Interviewer: The target is a DM2 domain-containing protein from a viral metagenome.

Target sequence: MSTPDFDTTIQASEPQEVDQLNDPTQIVYPPHIQKFQDKMDFMKQRLLANKKDADDTLNDFKQLERAFEKAIKKMVKKSSKPKKPRKPSGFALPVPVSTELCEFMGLEPGTHIPRTDVTKRLMTYIAENKLQNPEKKSIIIPNEPLLRILGDEVKDVLLTHFTIQKYINKHFLKRQSVDDAPANTVV

Starting minibinder: DDEDLVEVMRKLIKFMKRLLKRNSEDDFEVFEVAFSLLLDIIEYVAEEKDDDEKAEEMFEIMIEELTQ

Designer: All structures and outcomes here are computed predictions, with no experimental measurement behind them.

Interviewer: What happens with the binder mutations Val8Ile, Phe15Tyr and Glu56Tyr?

Designer: Predicted affinity falls sharply, so the starting sequence remains the working design. In helix 1, Val8 originally rests against target Ala67 and Phe68, and Phe15 against target Thr57, Asp60 and Phe61. Glu56, in helix 3, meets target Phe91. Each replacement is larger, so crowding is plausible, but the variant cannot be placed reliably and no single mutation can be blamed.

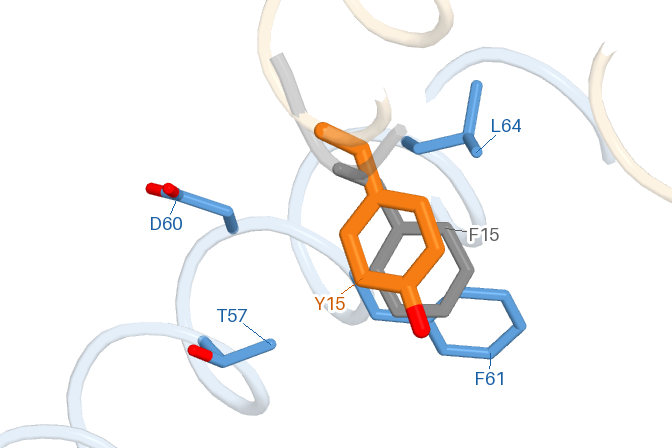
Phe15Tyr, with the old side chain gray, the new one orange, and target Thr57, Asp60, Phe61 and Leu64 blue. Here and below, any dashes link polar atoms that lie close in one sampled model; only those that persist from model to model count as bonds in the text.

Interviewer: And Phe28His, Tyr44Phe and Asp50Ala?

Designer: They are predicted to be harmless, but bring no gain and are dropped. In helix 2, His28 keeps the contacts with target Gln132 and Lys137 and adds a hydrogen bond to Gln132. Phe44 still meets target Met75 without the hydroxyl, and loop position 50 stays peripheral.

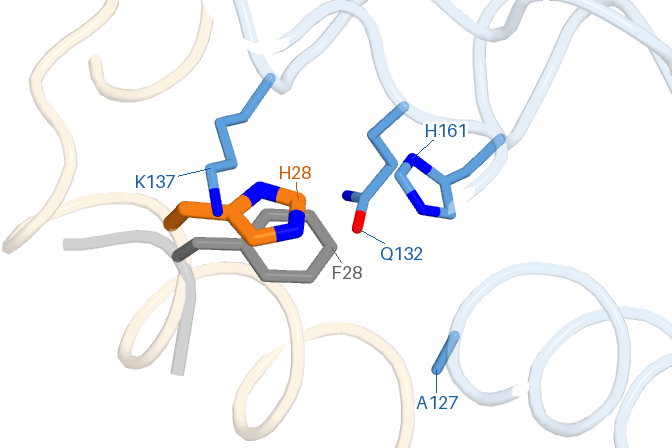
Phe28His beside target Gln132, Lys137 and His161.

Interviewer: What about Glu48Tyr with Thr67His?

Designer: Predicted affinity holds level, and the working design stands. In helix 2, position 48 trades a backbone hydrogen bond to target Lys83 for glancing contacts. In helix 3, position 67 loses its faint touch on target Thr163 and Lys166.

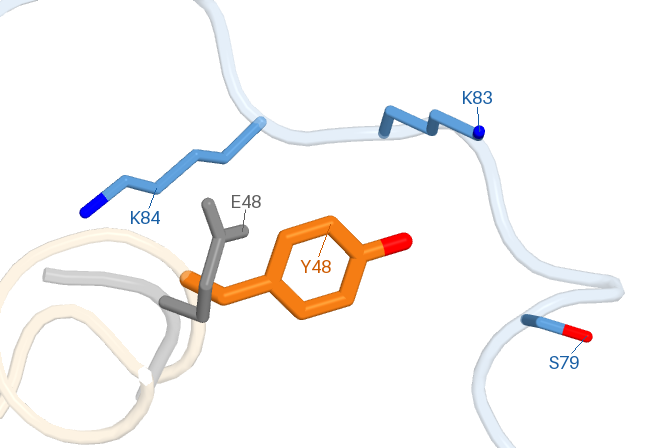
Glu48Tyr beside target Ser79, Lys83 and Lys84.

Interviewer: How do Ser24Tyr and Leu37Glu fare?

Designer: This step is predicted to be neutral and is set aside. Loop residue Ser24 has no stable partner, and tyrosine only grazes target Lys137. Position 37, in helix 2, just brushes target Phe68 as either leucine or glutamate, so there is probably little packing to lose.

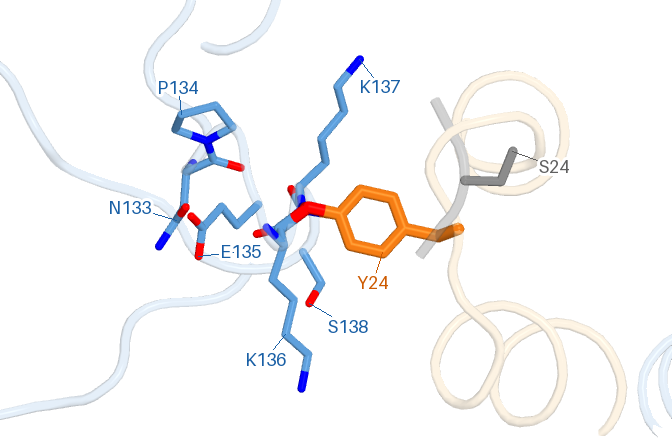
Ser24Tyr beside target Asn133 through Ser138.

Interviewer: What comes of Lys11Glu, Phe35Ile and Leu66Asn?

Designer: Predicted affinity hardly moves, and none is kept. Glu11, in helix 1, retains target Gln63 and Leu64 but loses Ala67. The smaller Ile35, in helix 2, retains target Met123 but loses Thr119 and His161. Asn66, in helix 3, still meets target Phe162. New contacts elsewhere, including a salt bridge from binder Asp1 to target Lys78, may compensate.

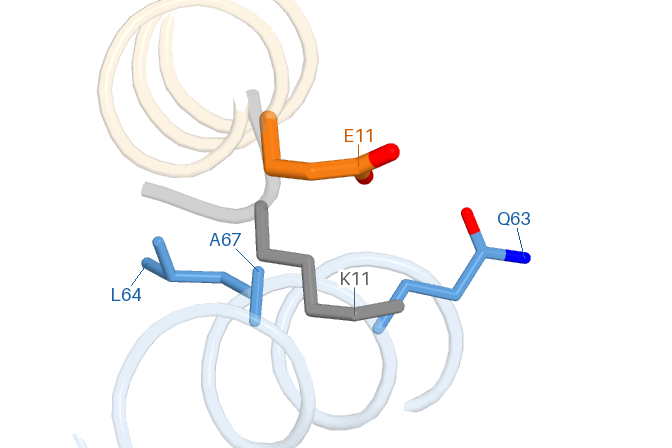
Lys11Glu beside target Gln63, Leu64 and Ala67.

Interviewer: And Arg18Tyr, Glu32Arg and Asp40Leu?

Designer: Together they are predicted to be harmless, though not worth keeping. Salt bridges disappear between binder Arg18 and target Asp60, and between binder Asp40 and target Lys120. Possibly offsetting that, the previously unengaged position 32, in helix 2, now hydrogen-bonds to target Gln132.

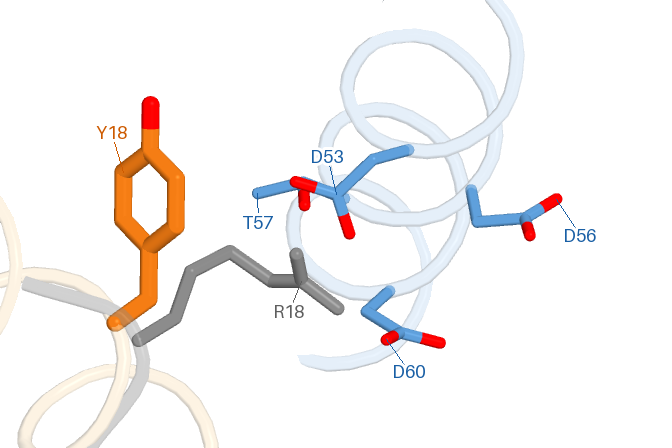
Arg18Tyr beside target Asp53, Asp56, Thr57 and Asp60.

Interviewer: What do Asp4Asn, Glu43Leu and Phe59Ile do?

Designer: Predicted affinity falls, and they are discarded. Asp4, in helix 1, forms salt bridges with target Lys70 and Lys74. Glu43, in helix 2, pairs with target Lys120, though it also sits near the like-charged Asp117. Phe59, in helix 3, lies against target Phe91. Losing those charges and the ring could each cost something, but the variant's placement is too uncertain to say.

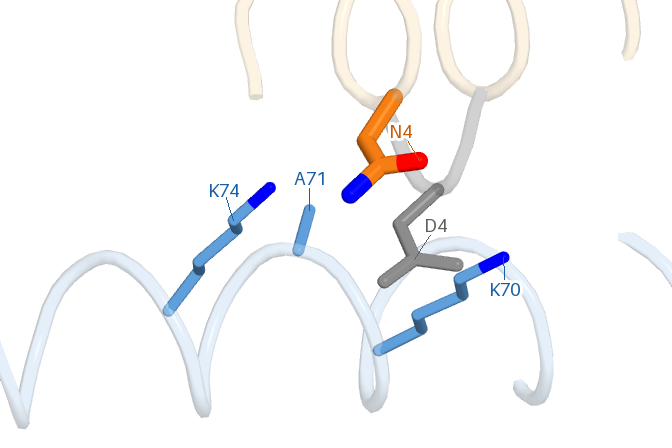
Asp4Asn beside target Lys70, Ala71 and Lys74.

Interviewer: How about Glu43Tyr with Phe59Lys?

Designer: The pair is predicted to be harmful, so the working design stays. Again there is no trustworthy model of the complex. This step and the previous one both remove the acid facing target Lys120 and the ring facing target Phe91, which suggests that at least one matters.

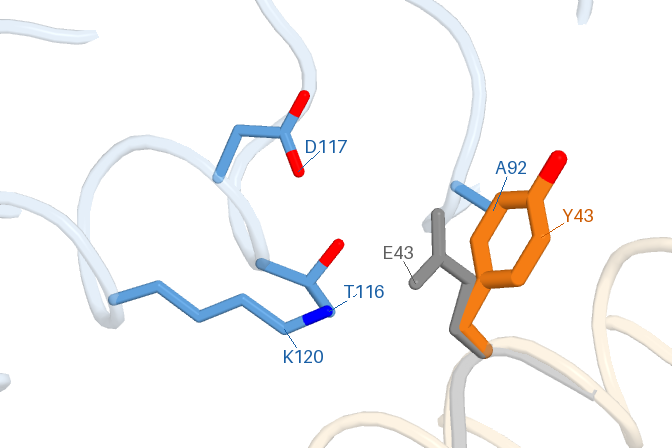
Glu43Tyr, laid onto the earlier design's pose, beside target Thr116, Asp117 and Lys120.

Interviewer: What happens with Phe15Leu, Glu32Leu and Ile63Val?

Designer: Predicted affinity rises, and all three enter the working design. Leu15 touches target Thr57, Asp60 and Phe61 more lightly than phenylalanine does. Leu32 skims target Met123 and His161, where glutamate has no lasting contact, and Val63, in helix 3, stays against target Gln165. Elsewhere, binder Asp52 gains hydrogen bonds to target Ser89 and the Gly90 backbone. Smaller side chains may let the helices settle better, but this step cannot divide the credit.

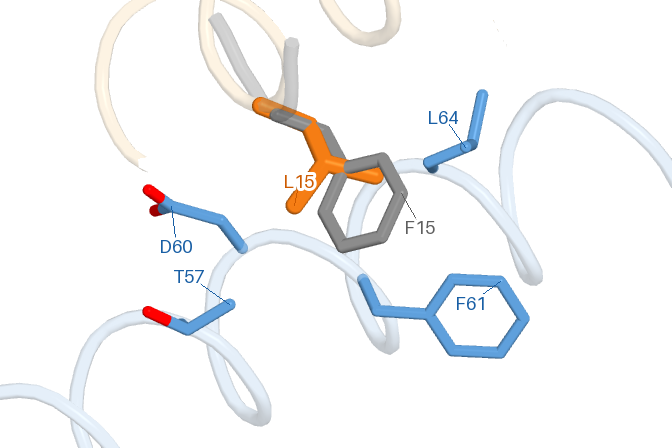
Phe15Leu beside target Thr57, Asp60, Phe61 and Leu64.

Interviewer: And Glu7Tyr with Leu39Phe?

Designer: They are predicted to be very harmful and are rejected. Glu7, in helix 1, only brushes target Ala67, whereas Leu39, in helix 2, nestles against target Thr119 and Lys120. A rigid ring may not fit there, although without a reliable structure Tyr7 cannot be cleared.

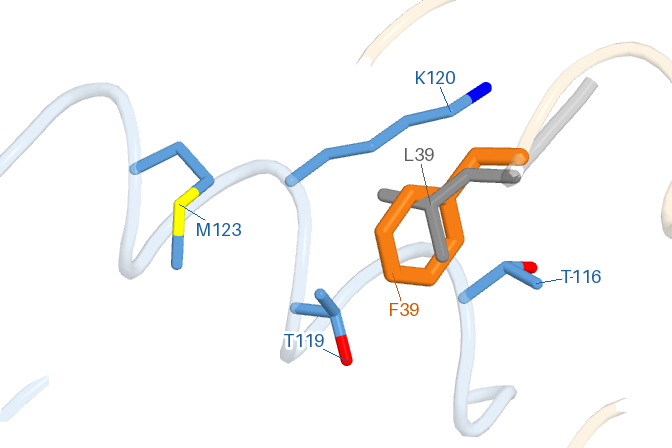
Leu39Phe beside target Thr116, Thr119, Lys120 and Met123.

Interviewer: What does Lys11Glu do alone?

Designer: Predicted affinity is essentially unchanged, so Lys11 stays. Both side chains lie along target Gln63 and Leu64, suggesting that this contact depends little on the charge at the tip.

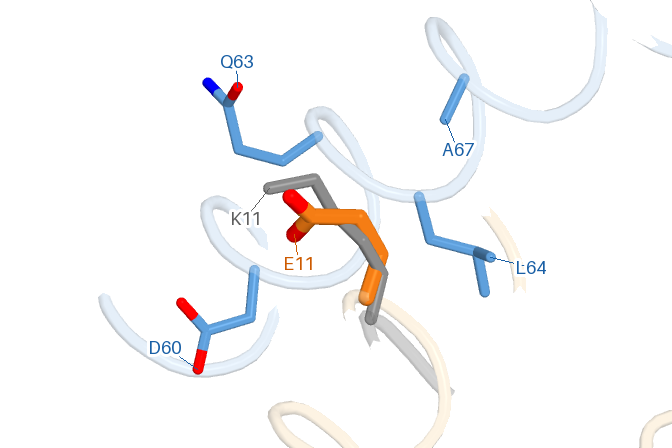
Lys11Glu beside target Asp60, Gln63, Leu64 and Ala67.

Interviewer: How do Leu37Phe and Lys49Glu fare?

Designer: They are predicted to be helpful, and both are carried forward. In helix 2, Leu37 has no consistent contact in the working design, while phenylalanine reaches target Phe68. Lys49 sits near the positive target Lys78, and glutamate removes that like-charge pairing while making only faint contact. Aromatic packing, relieved repulsion or both could explain the gain.

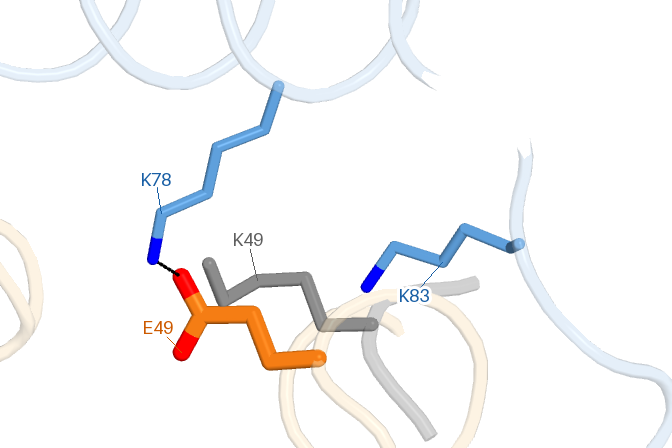
Lys49Glu beside target Lys78 and Lys83.

Interviewer: What about Phe28His with Glu47Tyr?

Designer: Predicted affinity rises, and the working design takes both. His28 keeps target Lys137 but no longer rests on Gln132. In helix 2, Tyr47 settles against target Ala92, which glutamate only grazes. Phe28His brings no gain in its earlier combination, which hints at Tyr47, but neither mutation is isolated.

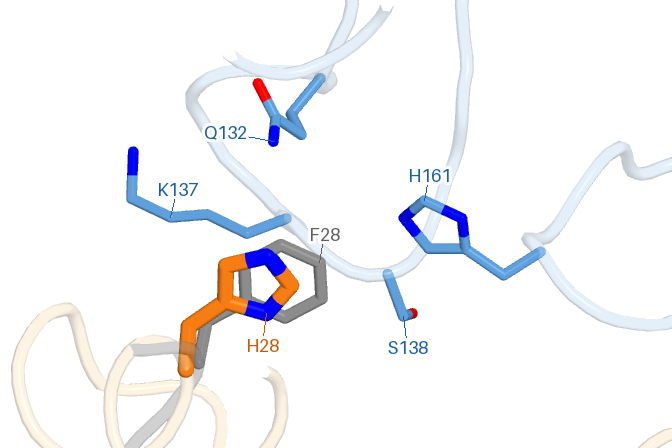
Phe28His beside target Gln132, Lys137, Ser138 and His161.

Interviewer: And Glu65Ile?

Designer: It is predicted to be harmful, so Glu65 remains. Neither residue at this helix 3 position steadily touches the target, so its own contacts offer no explanation. Binder Phe59 loses contact with target Thr116, which may signal an indirect effect.

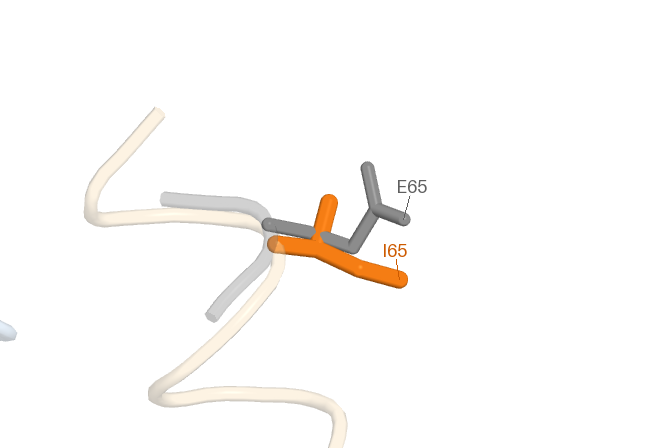
Glu65Ile, with no target residue close enough to be drawn.

Interviewer: What comes of Glu29Lys?

Designer: Predicted affinity rises, and Lys29 joins the working design. Glu29, in helix 2, has no stable target partner, and lysine lands near target Arg46, which ought to repel it. However, binder Asp26 gains a salt bridge to that arginine, while binder His28 and Val30 gain packing against target Gln132 and Met43, respectively. These neighboring gains may outweigh the repulsion.

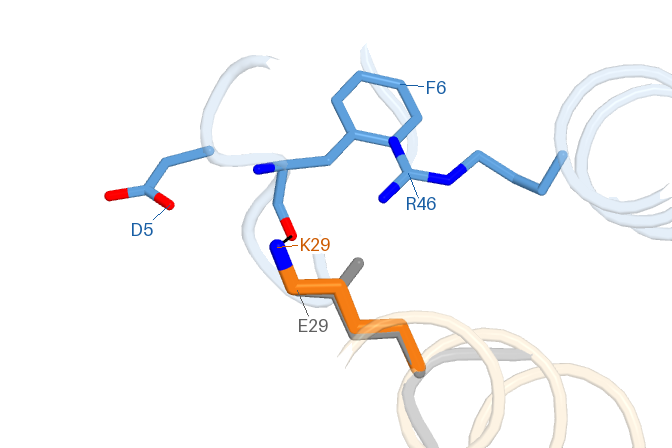
Glu29Lys, with the old binder laid onto the new pose, beside target Asp5, Phe6 and Arg46.

Interviewer: What does Val63Ile do?

Designer: Predicted affinity falls with this reversal, so valine is kept. Isoleucine retains target Gln165 and adds Phe162, yet binder Asp26 loses its bridge to target Arg46, and binder Val30 loses target Met43. The extra bulk may shift the binder, gaining a local contact at the expense of distant ones.

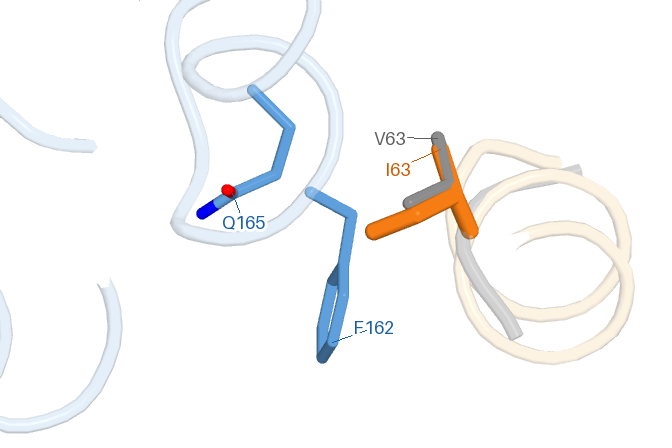
Val63Ile beside target Phe162 and Gln165.

Interviewer: Which design is best overall?

Designer: The one carrying Phe15Leu, Phe28His, Glu29Lys, Glu32Leu, Leu37Phe, Glu47Tyr, Lys49Glu and Ile63Val. Its predicted affinity is far above the start's, and its interface is modelled with confidence.

Final sequence: DDEDLVEVMRKLIKLMKRLLKRNSEDDHKVFLVAFSFLLDIIEYVAYEEDDDEKAEEMFEIMVEELTQ

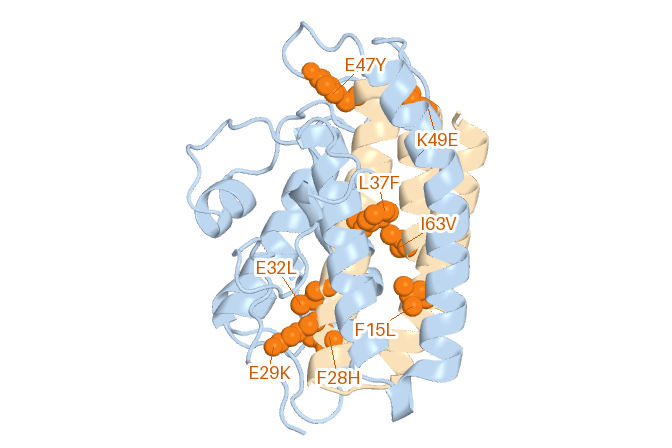
The whole final complex, with the target pale blue, the binder pale orange and side chains that differ from the start as orange spheres.

Interviewer: What does this target want from a binder?

Designer: The predictions favor nonpolar contacts from all three helices. Binder Val8, Leu12 and Leu15 cover the target stretch from Phe61 to Phe68. Binder Phe35 and Leu39 lie against target Thr119 and its neighbors, Ile42 and Phe59 meet target Phe91, and Met16, Phe31 and Leu66 gather around target Phe162. An aromatic ring at binder position 37 reaches target Phe36, Met40 and Phe68.

Around these patches, they favor acids facing target lysines: binder Asp4 with Lys74, Glu43 with Lys120, and Glu49 with Lys78. Binder His28 offers a hydrogen bond to target Gln132, and Tyr47 ends up against target Arg86. Most of these preferences rest on modelled contacts or grouped mutations. Single mutations support Lys29, the compact Val63 and Glu65, and show that position 11 tolerates either charge.

The predictions argue against isoleucine at binder position 63 or 65, replacing Glu43 and Phe59 together, and the bulkier combinations tried at positions 8, 15 and 56 or at 7 and 39.